Mutating an antibody Fv against a DUF2442 domain-containing protein

The target is a DUF2442 domain-containing protein from Chitinophagaceae.

Target sequence: MNSVKEIKNKNQAINWVKDLSFNQLPKIENVAFIKDEIAFILNDGRVIYIPISWSKKLLKATISQRQNFKNNGIHVFWDDIDEIIGVKNILFGKELFL

Starting Fv, numbered sequentially along each chain: VH: QVQLTESGPGLVAPSQSLSITCTVSGFDIDDDPMHWVRQPPGKGLEWLVVIGPNGQTFYNSALKSRLSISKDNSKSQVFLKMNSLQTDDTAMYYCARMYVKVYWGQGTTLTVSS VL: DIELTQSPATLSVTPGDSVSLSCRASQSIYNFLHWYQQKSHESPRLLIKYGPTQSSGIPSRFSGSGSGTDFTLSINSVETEDFGMYFCQQFLSVPLTFGGGTKLEIK

In silico complex, binder last:
């Protein structure tokens, strides 16, 4: 099979991720801030690090604000700094909007 | 303090085009998605379109052929254009920021009448 | 598209009654539901976010419950200032969608 599907499939891959059921994904168990990264501990045994710079709001936030979050397993909410990071963002990249 | 203010023409004739501007203060529209929502008199809310921080847009499929959204980040402005206006496009038009926190403008009325 | 069905369409009550408004989603939206109040000639006012979370400054008589596909807005001891339209809105995915609304009117 050739890579012609990859070019045509770029929008399909984005749509496929958006349509993926959250029940098929690991859940976020815990979150920690380590240096310039955010560590997401998932219930499938992985730890995924993303740069804090993915979020201007978290980058500008104080240590206390960064630690003031709620986790529902699908999303981590920082209500007082108006930020949310989802498991799809963690697994598939920050380019996922909405 | 966050503020969204819509401005538009008020009254427009059928078949003409509409341009509405949302002027934003209190946050950076580079960072947050911006929405347009309309409400016909006495009716419910209809989501129209969103423009994301990366410029990506999603349109209500029923209206996509007649709508366009754009923004000017340096002016903190979001623009809605709508072509081929009909009388059933008469509504209050709101801009909104819908993320963890939700902010609505006060709305601007569009009346489409001959 | 995720369709939201609100019921009843109209609810007539006497001040002091307690009421529940239903919002049902066509597929799971987990806890990604907002409830809005809208009085005549006003912008929507966010009451409840993320399912059960009350927005700042909202009276405690308003509460939200449910997850997945079935959601309820409860108003304990309705006051005359509470009449108006109530909308649910899902924010899980685009296109964002609103329920058709429930009109709460004073009997």
């Amino acid at each position: 099979m050739n890579s012609v599907k990859e070019i045509k499939n770029k929008n399909q891959a984005i749509n496929w991720v958006k349509d993926l059921s959250f029940n098929q994904l690991p859940k976020i168990e815990n979150v920690a801030f380590i240096k310039d990264e955010i560590a997401f501990i998932l219930n499938d045994g992985r730890v995924i690090y993303i740069p804090i710079s993915w979020s201007k709001k978290l980058l500008k936030a104080t240590i206390s604000q960064r630690q003031n979050f709620k986790n529902n397993g699908i999303h981590v909410f920082w209500d007082d700094i108006d930020e949310i990071i989802g498991v799809k963002n963690i697994l598939f990249g920050k380019e996922l909007f909405l | 303090q966050v503020q969204l203010t819509e401005s538009g023409p008020g009254l427009v004739a059928p078949s003409q085009s509409l341009s509405i501007t949302c002027t934003v203060s209190g946050f950076d529209i580079d960072d947050d998605p911006m929405h347009w929502v309309r409400q016909p008199p006495g009716k419910g809310l209809e989501w129209l379109v969103v423009i994301g921080p990366n410029g990506q847009t999603f349109y209500n499929s029923a209206l996509k052929s007649r709508l366009s959204i754009s923004k000017d980040n340096s002016k903190s402005q979001v623009f809605l254009k709508m072509n081929s206006l009909q009388t059933d496009d008469t509504a209050m038009y709101y801009c909104a920021r819908m993320y963890v926190k939700v902010y609505w403008g006060q709305g601007t009325t569009l009346t489409v009448s001959s | 598209d995720i369709e939201l069905t609100q019921s009843p369409a109209t609810l007539s009550v006497t001040p002091g009654d307690s009421v529940s408004l239903s919002c049902r989603a066509s597929q799971s939206i987990y806890n990604f539901l907002h409830w809005y109040q809208q009085k005549s000639h006003e912008s929507p006012r966010l009451l409840i976010k993320y399912g059960p979370t009350q927005s700042s400054g909202i009276p405690s008589r308003f509460s939200g419950s449910g997850s997945g596909t079935d959601f309820t807005l409860s108003i304990n001891s309705v006051e005359t200032e509470d009449f108006g339209m109530y909308f649910c809105q899902q924010f899980l995915s685009v296109p964002l969608t609103f329920g058709g609304g429930t009109k709460l009117e004073i009997k």

Every structure and every effect on binding here is a computational prediction, not a measurement.

Round 1 puts asparagine in place of VH Pro33, lysine in place of VH Tyr99 and leucine in place of VL Asn31. On the target, the proline rests on Phe97, the tyrosine lies along Asp82 to Ile84 with hydrogen bonds to Glu83 and the Ile84 backbone, and the VL asparagine grazes Asn72. This variant is predicted to bind more tightly, and all three mutations carry forward. VH Lys99 forms a salt bridge with target Glu83, though near target Lys57. VL Leu31 packs against target Asn72 and Ile74, while VH Asn33 brushes target Leu98. VH Asp32 loses its salt bridge to target Lys57, and VL Val94 leaves target Leu98. The new charge pair and packing may outweigh those losses, but no single mutation can take the credit.

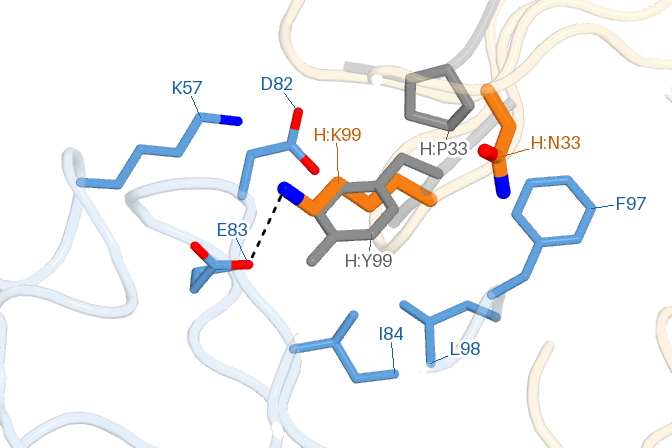
Lysine in place of VH Tyr99 and asparagine in place of VH Pro33 (old side chains gray, new orange), with target Lys57, Asp82, Glu83, Ile84, Phe97 and Leu98 in blue. Only one of the repeated predictions is pictured each time, with dashes for its possible hydrogen bonds; the text goes by what most predictions agree on, which may be fewer bonds.

Round 2 puts aspartate in place of VH Asn33, glutamate in place of VH Gln56 and histidine in place of VH Phe58. The old residues respectively brush target Leu98, brush target Phe97 and pack against that same ring. With these in place, the binder is predicted to underperform the best design so far. The aspartate and histidine find no lasting partner, and the glutamate only skims target Lys18. Lost hydrophobic contact is a plausible cause.

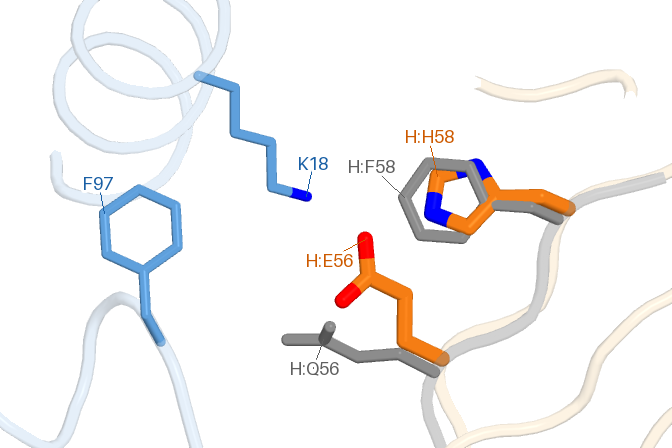
Glutamate in place of VH Gln56 and histidine in place of VH Phe58, with target Lys18 and Phe97.

Round 3 tries leucine in place of VH Asn33, which lightly touches target Leu98. The modelled grip neither tightens nor loosens, so asparagine stays. Leucine settles against target Phe97, a sensible hydrophobic pairing that apparently adds little.

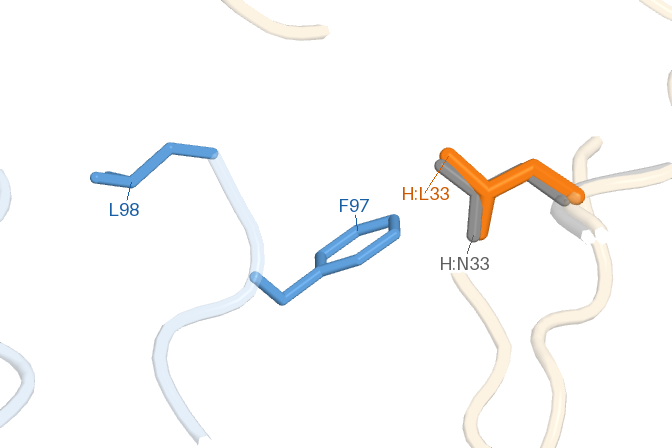
Leucine in place of VH Asn33, with target Phe97 and Leu98.

Round 4 has glutamate in place of VH Asp31, the salt-bridge partner of target Lys56. In the prediction this seems binding-neutral, and it is not kept. The bridge persists, suggesting that either acid can reach.

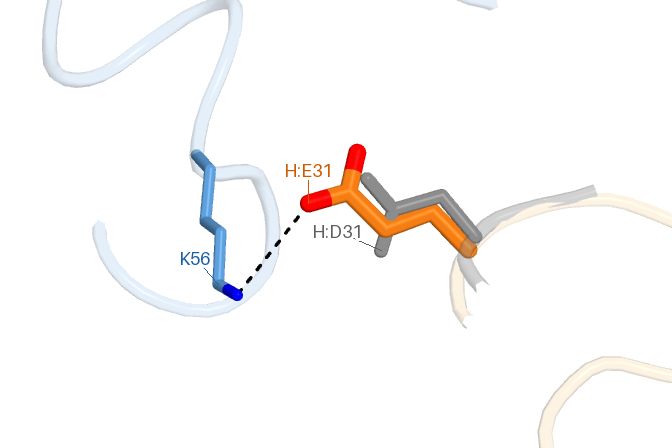
Glutamate in place of VH Asp31, with target Lys56.

Round 5 puts serine in place of VL Tyr30, which hydrogen-bonds to target Ser21 and leans on target Phe22. Computed binding falls below the best design so far. Serine only grazes target Ile74 and is probably too short to do either of the tyrosine's jobs.

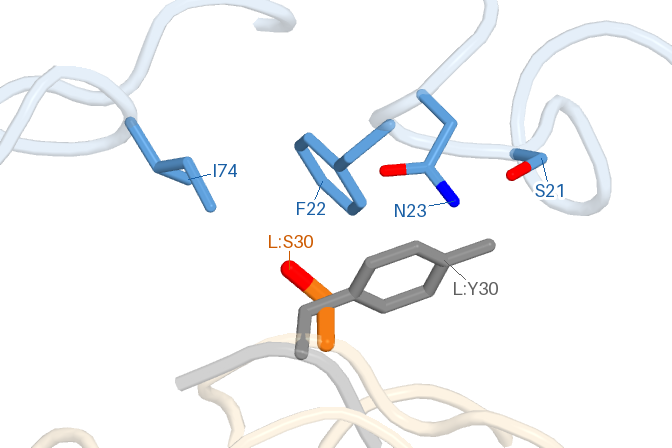
Serine in place of VL Tyr30, with target Ser21, Phe22, Asn23 and Ile74.

Round 6 combines histidine in place of VH Phe58, arginine in place of VH Lys101 and leucine in place of VL Gln54. On the target, the phenylalanine contacts Phe97, the lysine holds Asp82 through packing and a backbone hydrogen bond, and the glutamine skims Lys70. Predicted affinity is conserved, and none is adopted. Those contacts all survive, and arginine adds hydrogen bonds to the backbone of target Asp79 and Asp80. The contacts don't explain why this brings no gain.

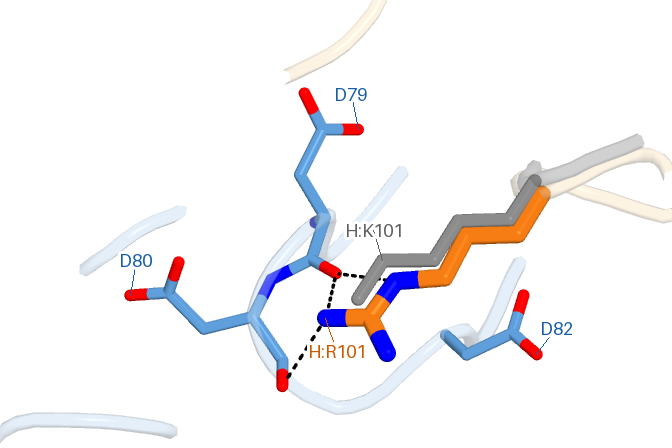
Arginine in place of VH Lys101, with target Asp79, Asp80 and Asp82.

Round 7 tries threonine in place of VL Tyr30, the partner of target Ser21 and Phe22. This binder is expected to hold the target more loosely. Threonine just brushes target Asn23 and Ile74. Elsewhere, VH Asp31 gains packing with target Lys56, and VH Phe58 with target Asn15 and Lys18, but that apparently cannot replace the tyrosine.

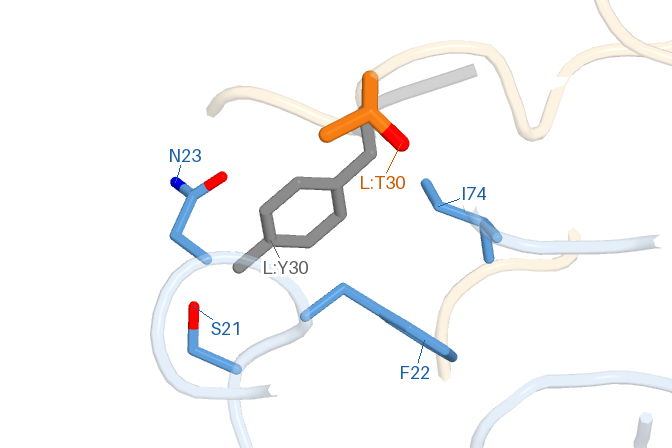
Threonine in place of VL Tyr30, with target Ser21, Phe22, Asn23 and Ile74.

Round 8 puts glutamine in place of VL Tyr30, again at the contact with target Ser21 and Phe22. The binder is predicted to underperform the best design so far by a wide margin. Glutamine packs against target Phe22 and hydrogen-bonds to its backbone, while VL Leu31 loses its packing with target Asn72. All three replacements point to a need for tyrosine's ring and reach, though the contacts don't account for the size of this drop.

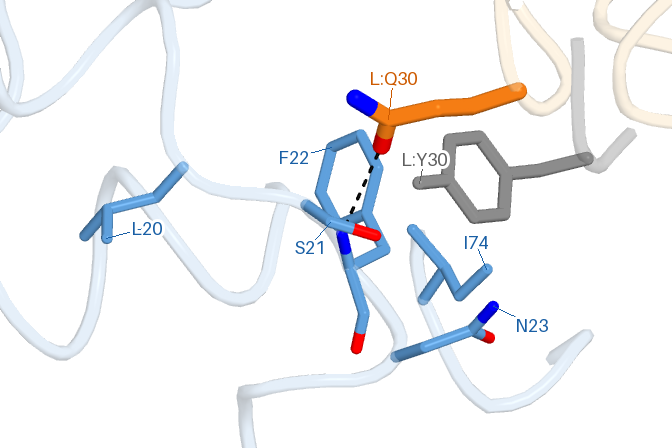
Glutamine in place of VL Tyr30, with target Leu20, Ser21, Phe22, Asn23 and Ile74.

Round 9 has only aspartate in place of VH Asn33, which skims target Leu98. The modelled grip loosens. Aspartate sits against target Phe97. Since asparagine and leucine are both tolerated, the likely cost is a charge beside a hydrophobic patch, which may also have contributed in round 2.

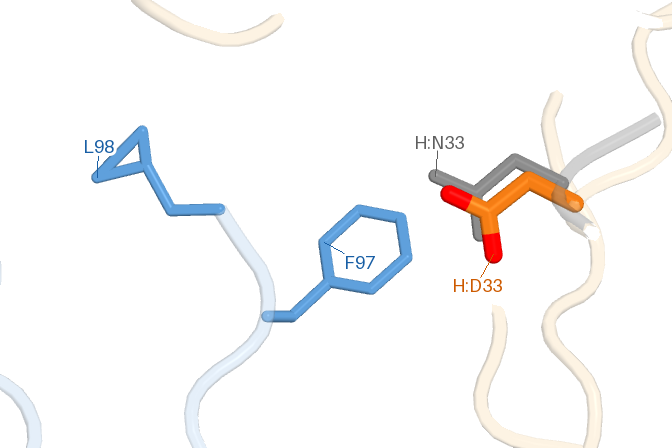
Aspartate in place of VH Asn33, with target Phe97 and Leu98.

Round 10 puts asparagine in place of VH Gly52, which has no consistent target contact. The prediction looks neutral for binding, so glycine remains. Asparagine finds no partner either, which probably explains it.

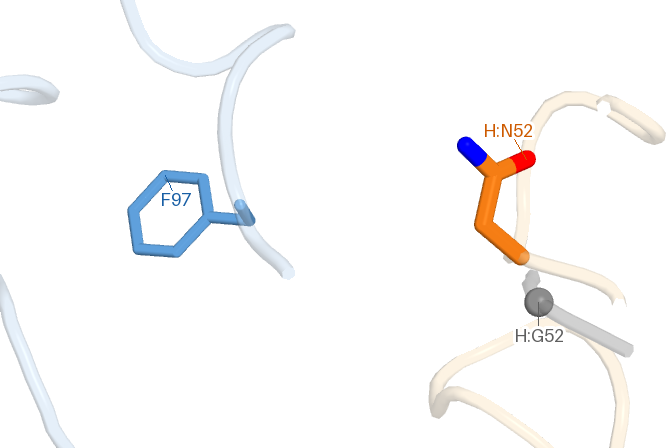
Asparagine in place of VH Gly52, with target Phe97.

Round 11 tries tryptophan in place of VL Tyr50, which nestles against target His75, Phe77 and Ile84. Predicted binding trails the best design so far. Tryptophan touches the same residues, and VL Val94 regains target Leu98, so the contacts offer no clear explanation. The larger ring may simply fit less well.

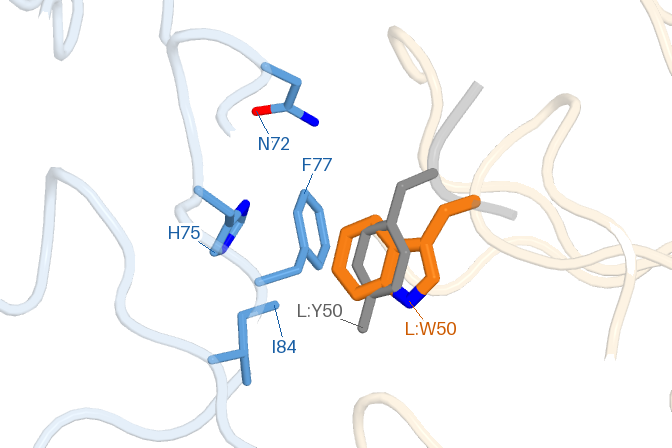
Tryptophan in place of VL Tyr50, with target Asn72, His75, Phe77 and Ile84.

Round 12 puts arginine in place of VH Val100, which is tucked against target Asp79, Asp82, Glu83 and Ile84. Computed affinity is compromised. Arginine forms a salt bridge with target Glu83 but leaves target Asp79 and approaches target Lys57. VH Lys99 stops packing against target Glu83, while VH Asn33 closes on target Leu98. Despite the acidic neighbours, crowding and repulsion probably cost more than the bridge returns.

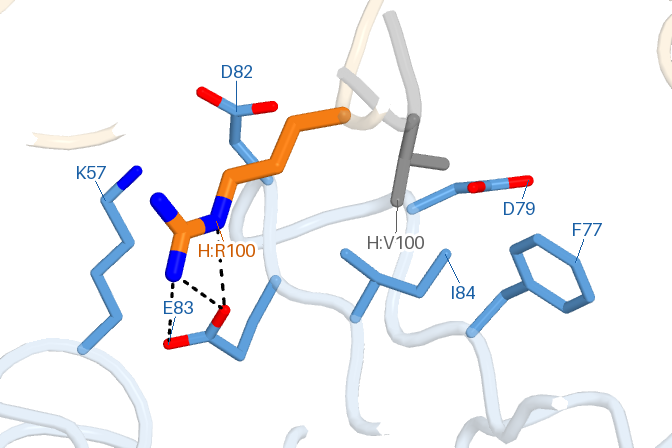
Arginine in place of VH Val100, with target Lys57, Phe77, Asp79, Asp82, Glu83 and Ile84.

Round 13 has leucine in place of VH Gly52, which lacks a steady partner. The variant is predicted to bind much like the best design so far and is set aside. Leucine only just reaches target Leu98, suggesting a peripheral position.

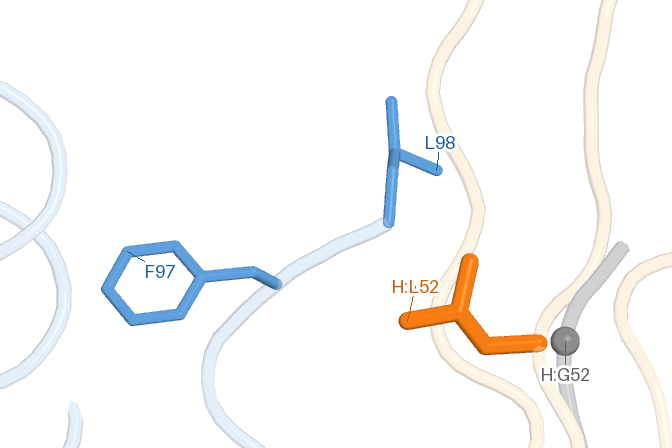
Leucine in place of VH Gly52, with target Phe97 and Leu98.

Round 14 tries methionine in place of VL Leu92, which rests on target Phe22. In the model, the binder matches the best design so far, and leucine stays. Methionine makes only glancing contact with that ring, so close packing from here seems dispensable.

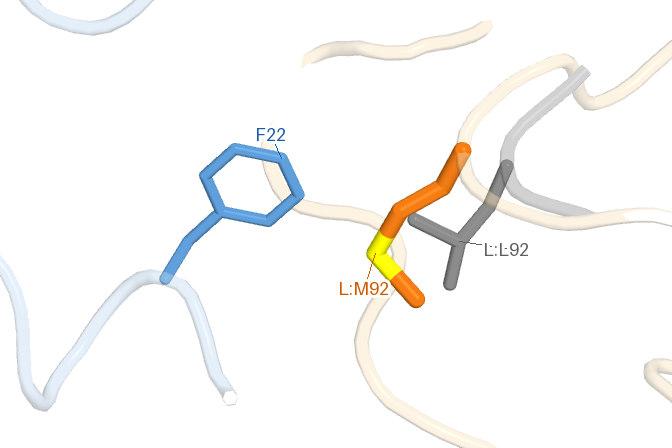
Methionine in place of VL Leu92, with target Phe22.

Round 15 puts phenylalanine in place of VL Thr53, which grazes target Lys70 and Phe77. The predicted grip tightens, and the mutation carries forward. The ring packs against target Lys70, Asn72 and Phe77. VL Lys49 also gains contact with target Phe77, and the VL Tyr50 backbone hydrogen-bonds to target Asn72. Phenylalanine likely fills space that threonine leaves open and helps seat the loop.

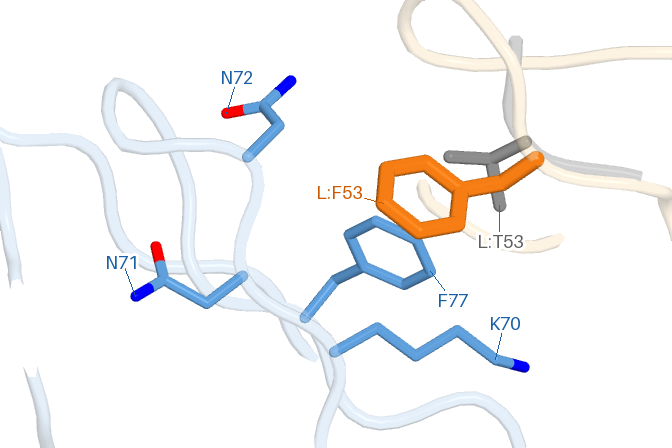
Phenylalanine in place of VL Thr53, with target Lys70, Asn71, Asn72 and Phe77.

Round 16 puts tyrosine in place of VH Arg97, which forms a salt bridge with target Asp82 but lies near target Lys57. Predicted affinity improves, making this the best design so far. Tyrosine hydrogen-bonds to target Asp82 and packs against it, and VH Lys99 gains packing there plus a hydrogen bond to that residue's backbone. The likely benefit is holding the aspartate with less repulsion from target Lys57.

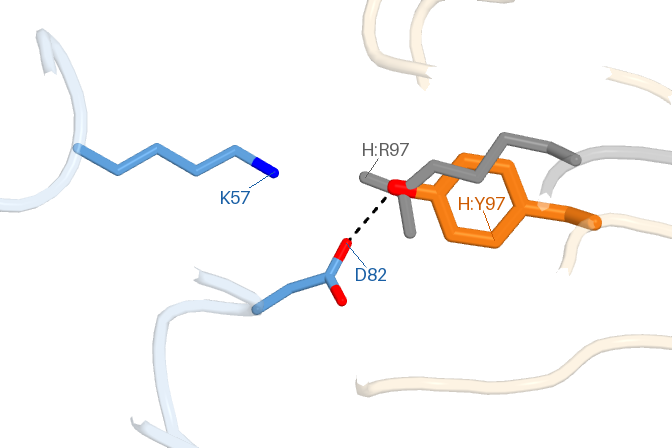
Tyrosine in place of VH Arg97, with target Lys57 and Asp82.

Round 17 tries arginine in place of VH Lys99, which lies along target Asp82 to Ile84, bonding to the Asp82 backbone and pairing with Glu83. Computationally this seems binding-neutral, so lysine stays. Arginine keeps both polar interactions and remains near target Lys57, though it packs less with target Glu83. Either long basic side chain appears to serve.

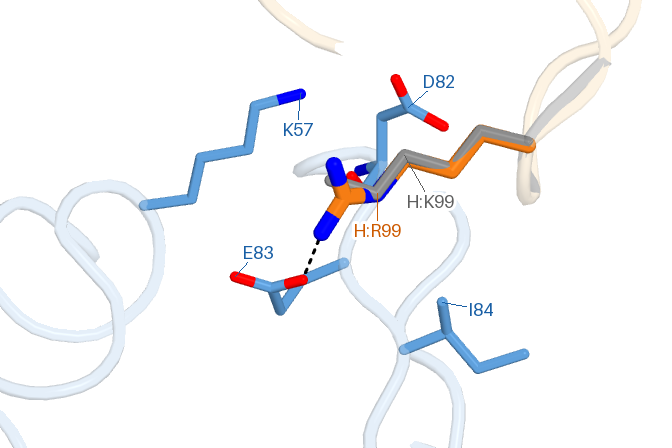
Arginine in place of VH Lys99, with target Lys57, Asp82, Glu83 and Ile84.

Round 18 has alanine in place of VH Phe58, which by now only brushes target Leu98. Modelled binding parallels the best design so far, and the mutation is not kept. Alanine makes no lasting contact, so the ring probably contributes little here.

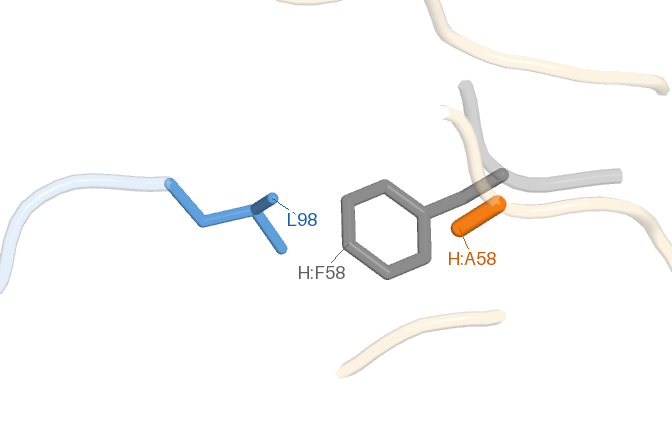
Alanine in place of VH Phe58, with target Leu98.

The overall best design carries VH Asn33, Tyr97 and Lys99 with VL Leu31 and Phe53, and is predicted to bind far better than the start.

Its sequence: VH: QVQLTESGPGLVAPSQSLSITCTVSGFDIDDDNMHWVRQPPGKGLEWLVVIGPNGQTFYNSALKSRLSISKDNSKSQVFLKMNSLQTDDTAMYYCAYMKVKVYWGQGTTLTVSS VL: DIELTQSPATLSVTPGDSVSLSCRASQSIYLFLHWYQQKSHESPRLLIKYGPFQSSGIPSRFSGSGSGTDFTLSINSVETEDFGMYFCQQFLSVPLTFGGGTKLEIK

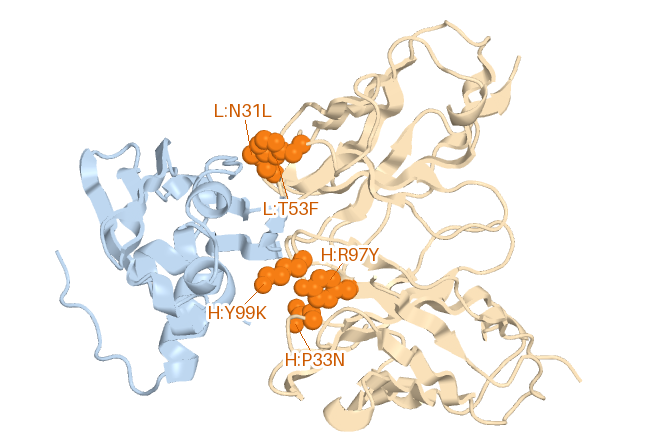
The final complex, with the target pale blue, the binder pale orange and side chains that differ from the start as orange spheres.

The predictions favor a binder that grips target Asp82 to Ile84 with CDR-H3. That means a neutral hydrogen-bonding ring at VH 97, lysine or arginine at VH 99 to pair with target Glu83, compact valine at VH 100, and the VH 101 backbone bonded to target Asp82. In VL they favor aromatics: Tyr30 against target Ser21 and Phe22, Tyr50 against target Phe77 and Ile84, and Phe53 across target Lys70 to Asn72 and Phe77. VL Leu31 and Phe32 add packing and VL Lys49 pairs with target Asp79, though none of these three is tested alone.

The predictions argue against serine, threonine or glutamine at VL 30, tryptophan at VL 50, arginine at VH 100 and aspartate at VH 33. Positive charge near target Lys57 deserves caution even when it makes a salt bridge, although VH 99 accommodates it. VH 31, 52 and 58 and VL 92 tolerate the single mutations tried, with no predicted gain.